The target was a sensory transduction regulator from Azospirillaceae.

Target sequence: MSRILLTALVAITLTGPARAQTADQPPDPGFSLEVRGGPTDIPPEQFRRDVLAALPPDLLDPARNFTRADGYQRDGRYRMVLLFHRGAEEVATGNLCTAAQAQTLPAPPAKLKDLRSTTHLVAAFCENNKPRASARDQTVGETGPQQASFRFLVADVAKQLFPSGFDVLPGVGAAAPVASP

Starting nanobody, numbered sequentially along the chain: QVQLVESGGGLVQPGGSLRLSCAASGFIGSLGAVAWFRQAPGKEREGVSWLLLIDGSTTYVDSVKDRFTISRHNANNTVYLQMNMLKPEDTAIYYCAARKSHHPTSYPERYQYWGQGTQVTVSS

Folding the sequences together gives this model.
Amino acid sequence: MSRILLTALVAITLTGPARAQTADQPPDPGFSLEVRGGPTDIPPEQFRRDVLAALPPDLLDPARNFTRADGYQRDGRYRMVLLFHRGAEEVATGNLCTAAQAQTLPAPPAKLKDLRSTTHLVAAFCENNKPRASARDQTVGETGPQQASFRFLVADVAKQLFPSGFDVLPGVGAAAPVASP
Amino acid sequence: QVQLVESGGGLVQPGGSLRLSCAASGFIGSLGAVAWFRQAPGKEREGVSWLLLIDGSTTYVDSVKDRFTISRHNANNTVYLQMNMLKPEDTAIYYCAARKSHHPTSYPERYQYWGQGTQVTVSS
């Protein structure tokens, strides 16, 4: 397989290793969440938390996602990779699962008033290096974590990764990557 | 199901104005975003203006920015496109389109509902 030319940014994605820490721990969805290409004016850790907050609630609840399927293991094999970029055109990203960390794409010029302010989201749900599902979508106009279009973009892309519902491991029963309308 | 009907097109001189209307009917509670697309003769259909229904945010392509205004009137379920300072290059069939998702896209194939189109001609 052709290697992705993007320089890999090594991210140690930590699955919530400690259980019973405190009741304030965010829900554990049973996979690592890796977020790339966030806006330069938000610290990466904060942006990841903003993305986590935008995921569909059922996906954040282990009782309602694929973690209830037989054979699920919390050994770090499952990742959701979300890559954000801004611009009029979607940038080719290759296999998000094998380019362990895609490089942060250049931010578009400030004050864009046209399609160059479009936010693209490209996503994969990975088992190790294998993309079990892929999805992509966009929202025209400036968006950020405090805006409805951001929350719905993230939620819709997450739903596209799980076309058979959140309690089914993608790519097993449906065999259908879906481009949601 | 949702139905969209455009109106308000016509012939206008350069520098003139038109207001297009997109009346929505049917199960409109499912809609999240509305857009105006246009198609000039021999060209691909292109988006020009977008409205996100949940918060009213708007976006425009640069070529119409500050000349076109997209707006919504909730009482009659109508979205408008006010077009000012019209130029010959604005001549096209204008289409209203809507999608269920709550974020607008420039990709026409992502819109589930389309009107029939209304002709706008800007000519001396």
């Amino acid at each position: 397989m052709s290697r992705i030319l993007l320089t890999a940014l090594v991210a140690i994605t930590l699955t919530g290793p400690a259980r019973a820490q405190t009741a304030d721990q965010p829900p554990d969805p049973g996979f690592s969440l890796e977020v790339r290409g966030g806006p330069t004016d938000i610290p990466p850790e904060q942006f990841r938390r903003d993305v986590l907050a935008a995921l569909p609630p059922d996906l954040l609840d282990p009782a309602r996602n694929f973690t209830r399927a037989d054979g699920y293991q919390r050994d770090g094999r499952y990742r959701m990779v979300l890559l954000f970029h801004r611009g009029a055109e979607e940038v080719a990203t290759g296999n998000l699962c094998t380019a362990a960390q895609a490089q942060t794409l250049p931010a578009p010029p400030a004050k864009l008033k046209d399609l160059r302010s479009t936010t693209h989201l490209v996503a994969a749900f990975c088992e190790n290096n294998k993309p079990r599902a892929s999805a992509r979508d966009q929202t025209v106009g400036e968006t950020g974590p405090q805006q409805a279009s951001f929350r719905f973009l993230v939620a819709d892309v997450a739903k596209q990764l799980f076309p058979s519902g959140f309690d089914v491991l993608p790519g097993v029963g449906a065999a259908a990557p879906v481009a949601s309308p | 199901q949702v139905q969209l009907v455009e109106s308000g097109g016509g012939l206008v001189q350069p520098g003139g104005s038109l207001r297009l209307s997109c009346a929505a009917s049917g199960f409109i509670g499912s809609l999240g975003a509305v857009a105006w697309f246009r198609q000039a003769p021999g060209k691909e259909r292109e988006g020009v203006s977008w409205l996100l229904l949940i918060d009213g945010s708007t976006t425009y392509v640069d070529s119409v920015k500050d000349r076109f205004t997209i707006s919504r009137h909730n009482a009659n379920n109508t979205v408008y496109l006010q077009m000012n300072m019209l130029k010959p290059e604005d001549t096209a069939i204008y289409y209203c389109a809507a999608r269920k998702s709550h974020h607008p896209t420039s990709y026409p194939e992502r819109y589930q509902y389309w009107g029939q189109g209304t002709q706008v001609t800007v000519s001396s």

Every structure described here, and every gain, loss or tie in binding, was computed rather than measured.

## Mutant 1: I54L and D55N

Introducing I54L and D55N into the binder's CDR2 loop sharply lowered its predicted affinity. Ile54 had rested against target Phe152 and Asp55 had grazed target Ala148, both on a helix, whereas neither replacement held a steady contact. Binder Leu52 also left target Ser149. New polar contacts from CDR3 apparently did not make up for this, and the starting design remained the current lead.

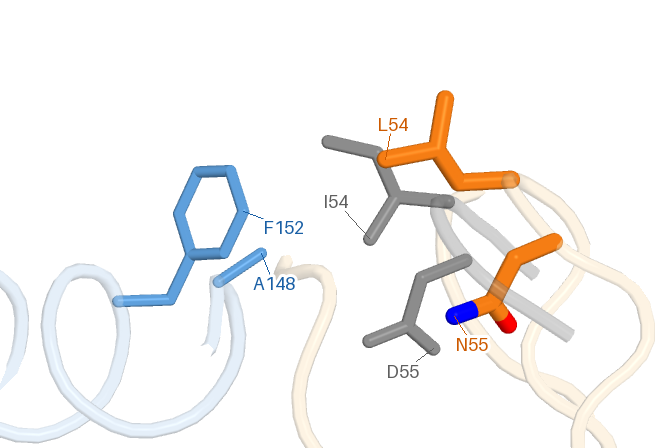
I54L and D55N beside target Ala148 and Phe152, with old side chains in gray, new ones in orange and target residues in blue. Throughout, dashed lines are the polar contacts of just the one model drawn; only those that persist from model to model count as bonds in the text.

## Mutant 2: S101P, S106A and R110K

Given S101P, S106A and R110K in CDR3, the mutant was expected to surpass the current lead in binding. The pose shifted, and binder position 101 traded a hydrogen bond to target Asp156 for packing against target Phe152, a good partner for proline's nonpolar ring. Ala106 gave up serine's hydrogen bonds to target Gln138, and Lys110 lost arginine's salt bridge to target Asp137. The new packing may have outweighed these polar losses, though no single change could be credited. All three were carried forward.

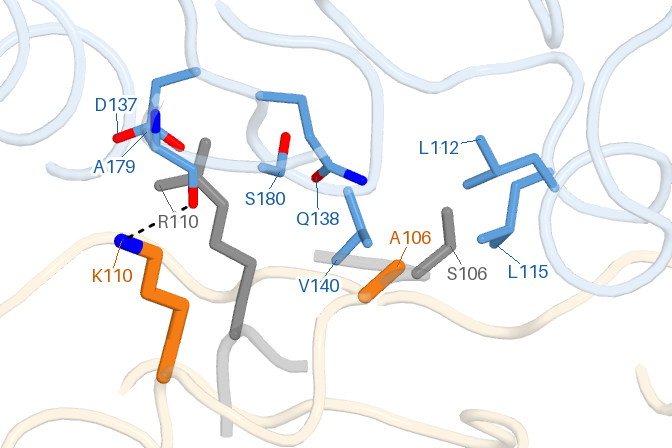
S106A and R110K, with target residues including Leu115, Asp137, Gln138 and Val140.

## Mutant 3: D55Q and T105I

Carrying D55Q and T105I, the modelled complex appeared far less stable than the current lead's. Binder Asp55 had only brushed target Ala148, and Thr105 had lain lightly against target Gln138 and Val140. The mutant could not be placed reliably on the target, a result those faint contacts did not explain.

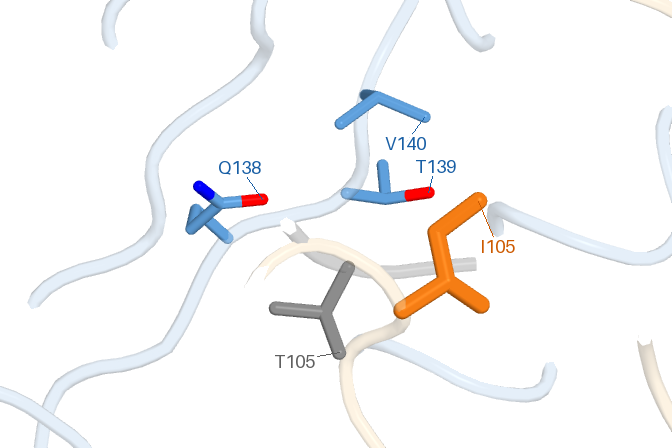
T105I laid onto the earlier design's pose, near target Gln138, Thr139 and Val140.

## Mutant 4: H103A and P104Y

The computed affinity of the H103A and P104Y mutant came out far behind the current lead's. Binder His103 had bridged a target strand and the helix, hydrogen bonding to Asp137, Asp156 and the Gln138 backbone while packing against Thr139, Ser149, Phe152 and Leu153. Binder Pro104 had paired backbones with target Val140. No dependable pose remained. Alanine lacks histidine's reach and polar ring, and tyrosine may have crowded the site, but their effects were not separated.

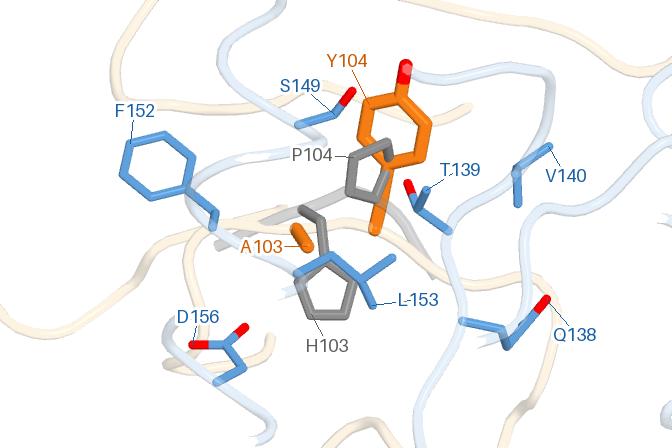
H103A and P104Y among target residues including Thr139, Val140, Phe152 and Asp156.

## Mutant 5: I54V, D55T and P104V

Putting I54V, D55T and P104V into the binder greatly reduced its predicted affinity. The two CDR2 residues had made only glancing contact around target Ala148, while Pro104 had held target Thr139 and Val140 through its backbone. With no trustworthy placement for the mutant, the damage could not be traced to either loop.

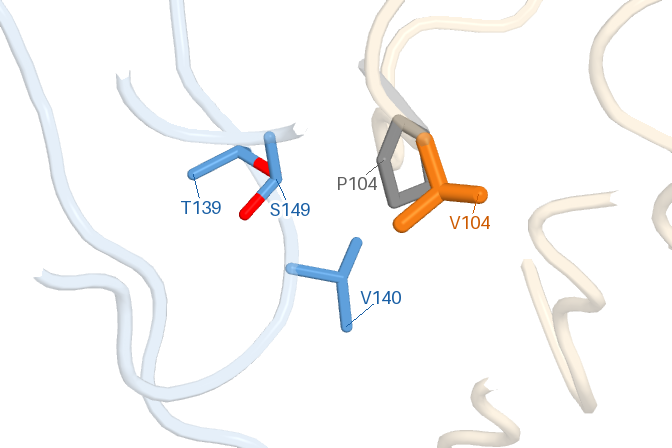
P104V beside target Thr139, Val140 and Ser149.

## Mutant 6: D55A and H102Y

With D55A and H102Y, the binder was expected to fall well short of the current lead. His102 had hydrogen bonded to target Asp156, whereas Tyr102 leaned on target Phe152, and binder Pro101 lost its own contact with that ring. Ala55 made no lasting contact. The tyrosine may have sacrificed a polar bond merely to compete with its neighbor, although D55A could also have been responsible.

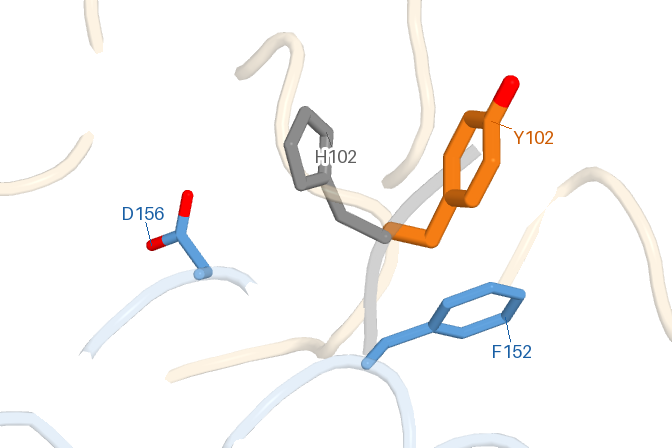
H102Y with target Phe152 and Asp156.

## Mutant 7: W50Y and P101Y

The complex bearing W50Y and P101Y was predicted to be much less stable than the current lead's. Trp50 in the binder's CDR2 had spanned target Leu115 and Val140, two hydrophobic loop residues, but the smaller tyrosine reached only Val140. In a shifted pose, binder Tyr101 lay against target Asp156 and Lys159 instead of Phe152. Either loss of nonpolar packing could have mattered.

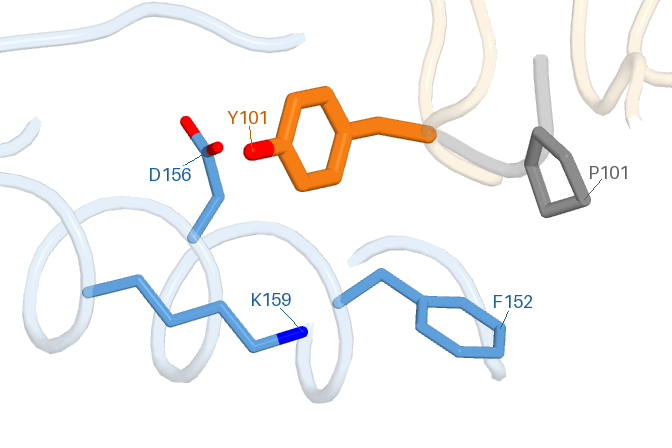
P101Y with target Phe152, Asp156 and Lys159.

## Mutant 8: G29S and A33V

Set against the current lead, the G29S and A33V mutant came out ahead in computed affinity. Neither CDR1 position touched the target steadily, before or after. Elsewhere, binder Asp55 gained a hydrogen bond to the backbone of target Ala148, while binder Leu52 left target Phe152. The contacts gave no direct explanation, though a less flexible serine or a bulkier valine might have adjusted the neighboring loops. Both changes were kept.

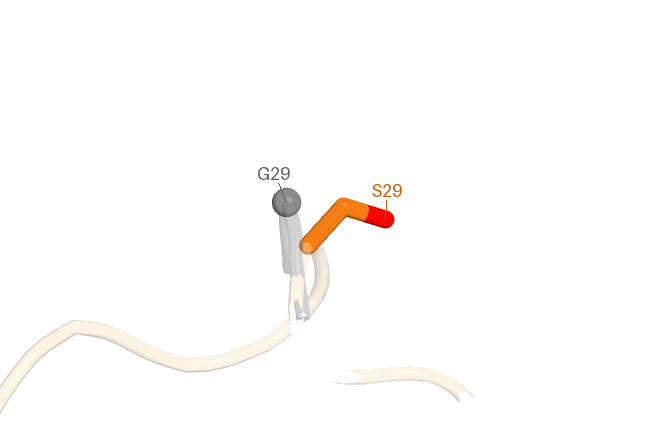
G29S, with no target residue near enough to be drawn.

## Mutant 9: D55G, P104L and K110E

Introducing D55G, P104L and K110E lowered the predicted affinity steeply, and no credible pose emerged. Glycine removed the binder side chain that had bonded to target Ala148, and leucine replaced the proline lying against target Val140. Binder Lys110 had scarcely met target Ser180, but reversing its charge may have been unfavorable for a loop that faced target Asp137 and Asp156.

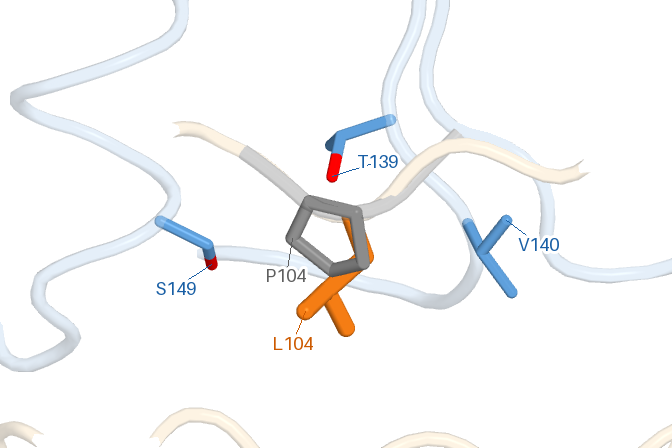
P104L near target Thr139, Val140 and Ser149.

## Mutant 10: P101E

Given P101E alone, the mutant was expected to bind far more weakly than the current lead. Binder Pro101 had packed against target Phe152, whereas Glu101 sat against target Asp156, bringing two acidic groups together. The pose moved, and binder Leu52 and Asp55 lost their hold on target Ala148. This single change showed that position 101 mattered, plausibly through proline's compact ring and its restraint on the loop.

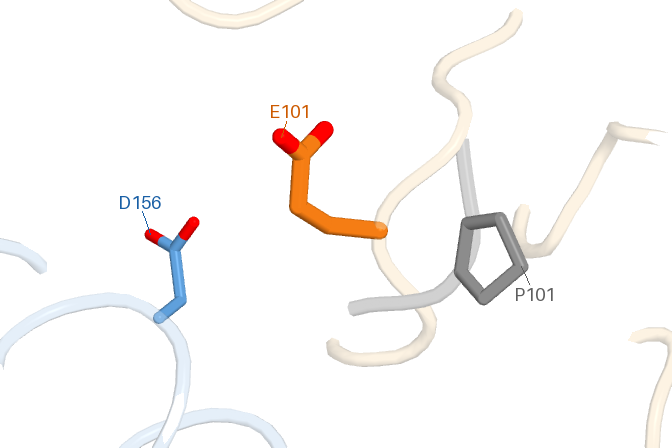
P101E beside target Asp156, with the old binder laid onto the new pose.

## Mutant 11: L52H, P104I and T105D

Carrying L52H, P104I and T105D, the modelled complex appeared about as stable as the current lead's. Binder Ile104 preserved the backbone bonds to target Thr139 and Val140 and added one to Ser149, so proline was not indispensable there. His52 kept leucine's contacts and also reached target Phe152, while Asp105 put a negative charge near target Asp137. Gains and repulsion may have cancelled, and the changes were not adopted.

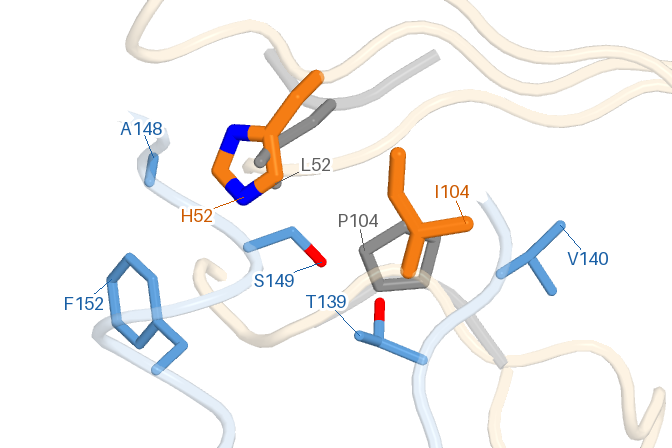
P104I and L52H with target Thr139, Val140, Ala148, Ser149 and Phe152.

## Mutant 12: A106F

The predicted affinity of the A106F mutant trailed the current lead's by a wide margin. Binder Ala106 had just touched target Leu115, Gln138 and Val140, and with phenylalanine there the binder had no reliable placement. Light contact need not mean spare room: a site that had accepted serine and alanine was probably too tight for an aromatic ring.

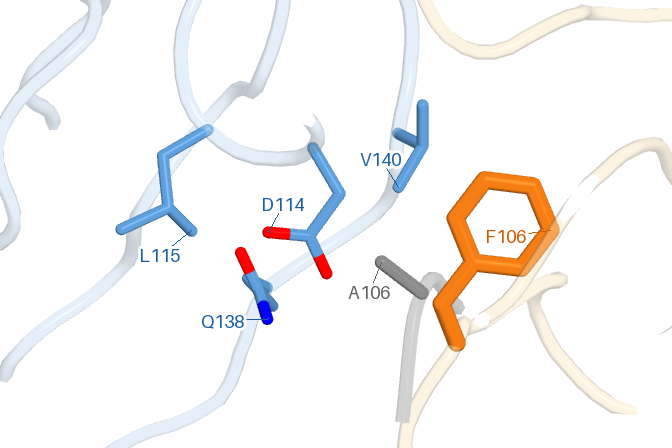
A106F with target Asp114, Leu115, Gln138 and Val140.

## Mutant 13: D55E, P104L and Y107F

Making D55E, P104L and Y107F together cut the binder's computed affinity severely. Glu55 kept the charge but lost aspartate's hydrogen bond to target Ala148, perhaps because it was too long. Leu104 retained the backbone bonds but no longer packed against target Val140. Phe107 spread over target Glu90, Arg136, Asp137 and Gln138, yet in the shifted pose binder Leu52 and Pro101 lost their helix contacts, which may have been worth more.

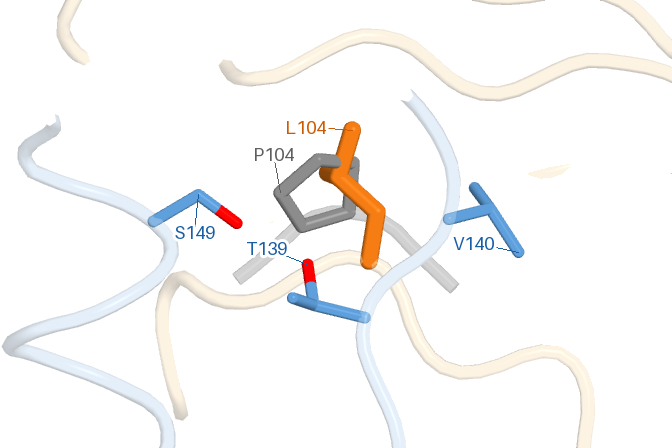
P104L alongside target Thr139, Val140 and Ser149.

## Mutant 14: L52V

Given L52V, the binder was expected to outdo the current lead in binding the target. Leu52 had packed against target Ala148 and Ser149, whereas the shorter valine only skimmed Ala148. Binder Thr59 gained contact with target Gly141, and the backbone of framework Arg45 bonded to target Lys111, although binder Thr105 and Tyr107 lost contacts with target Gln138. A smaller side chain may have let the binder settle more favorably. L52V joined the current lead.

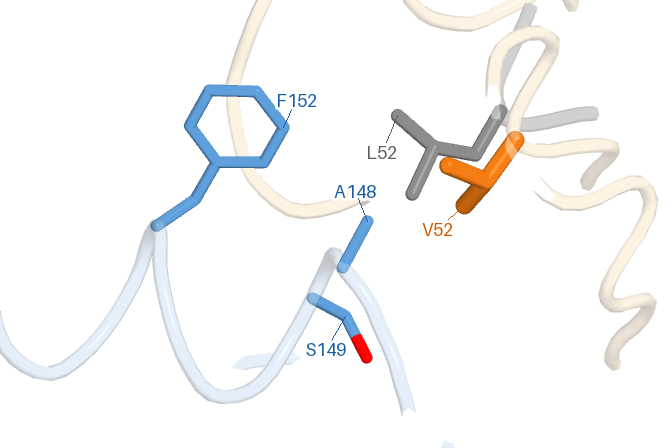
L52V with target Ala148, Ser149 and Phe152.

## Mutant 15: S57R and P101L

With S57R and P101L, the predicted complex looked far less stable than the current lead's. Binder Ser57 had grazed target Gln147, and Arg57 instead bonded to the backbone of target Glu142. Leu101 lay against target Asp156 rather than Phe152. The pose shifted, with binder Glu44 and Arg45 losing target Lys111 and binder Trp50 losing target Leu115. The resemblance to P101E suggested that the proline's loss contributed.

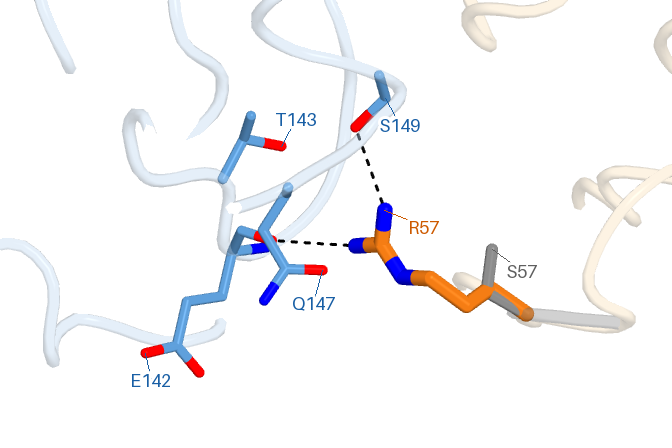
S57R near target Glu142, Thr143, Gln147 and Ser149, with the old binder laid onto the new pose.

## Mutant 16: I54T, P101Q and T105L

In modelled affinity, the I54T, P101Q and T105L mutant finished far behind the current lead. Thr54 and Leu105 turned faint contacts into packing against target Ala148 and Gln138, respectively. However, Gln101 found no steady partner in place of target Phe152, and the binder framework again lost its bonds to target Lys111. The local gains seemingly could not cover those losses.

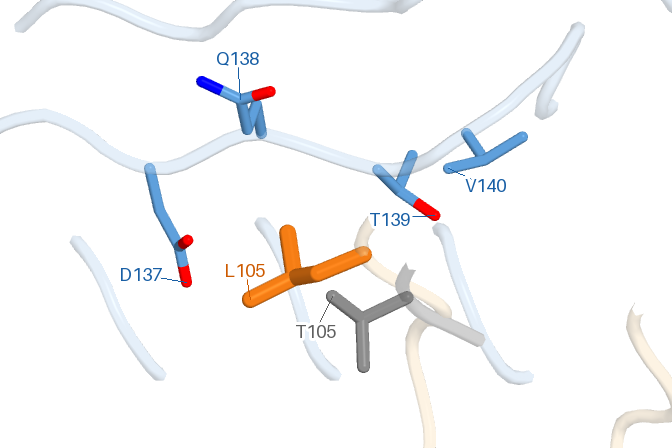
T105L with target Asp137, Gln138, Thr139 and Val140.

## The final design

Mutant 14 was the best design overall, carrying G29S, A33V, L52V, S101P, S106A and R110K. It was predicted to bind far better than the starting nanobody, with a confidently modelled interface.

Final sequence: QVQLVESGGGLVQPGGSLRLSCAASGFISSLGVVAWFRQAPGKEREGVSWLVLIDGSTTYVDSVKDRFTISRHNANNTVYLQMNMLKPEDTAIYYCAARKPHHPTAYPEKYQYWGQGTQVTVSS

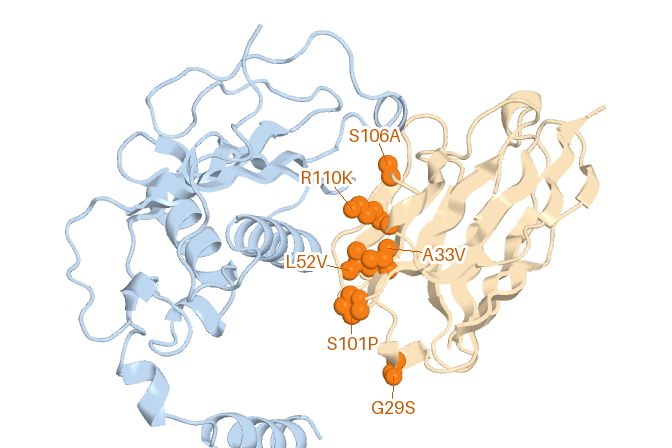
The whole final complex, with the target in pale blue, the binder in pale orange and side chains that differ from the start as orange spheres.

The predictions favored a binder whose CDR3 joined the target's strand and helix. That meant proline at 101 against target Phe152, histidines at 102 and 103 bonding to target Asp156, and a backbone at 104 paired with target Val140. Proline served at 104, and isoleucine was tolerated in one combination. In CDR2 they favored a broad aromatic at 50 across target Leu115 and Val140, a compact valine at 52, and aspartate at 55 reaching the backbone of target Ala148. The binder framework contributed too, with salt bridges from Glu44 to target Lys111 and from Asp62 to target Arg116, while Ser29 and Val33 in CDR1 helped as a pair without steady target contact.

The clearest things to avoid were an aromatic ring at binder position 106 and glutamate at 101, each very costly on its own. Every other mutant that replaced binder Pro101, Ile54 or Asp55 also fared much worse, though always with accompanying changes. Overall, the predictions favored preserving this pose over gaining a local contact with a larger side chain.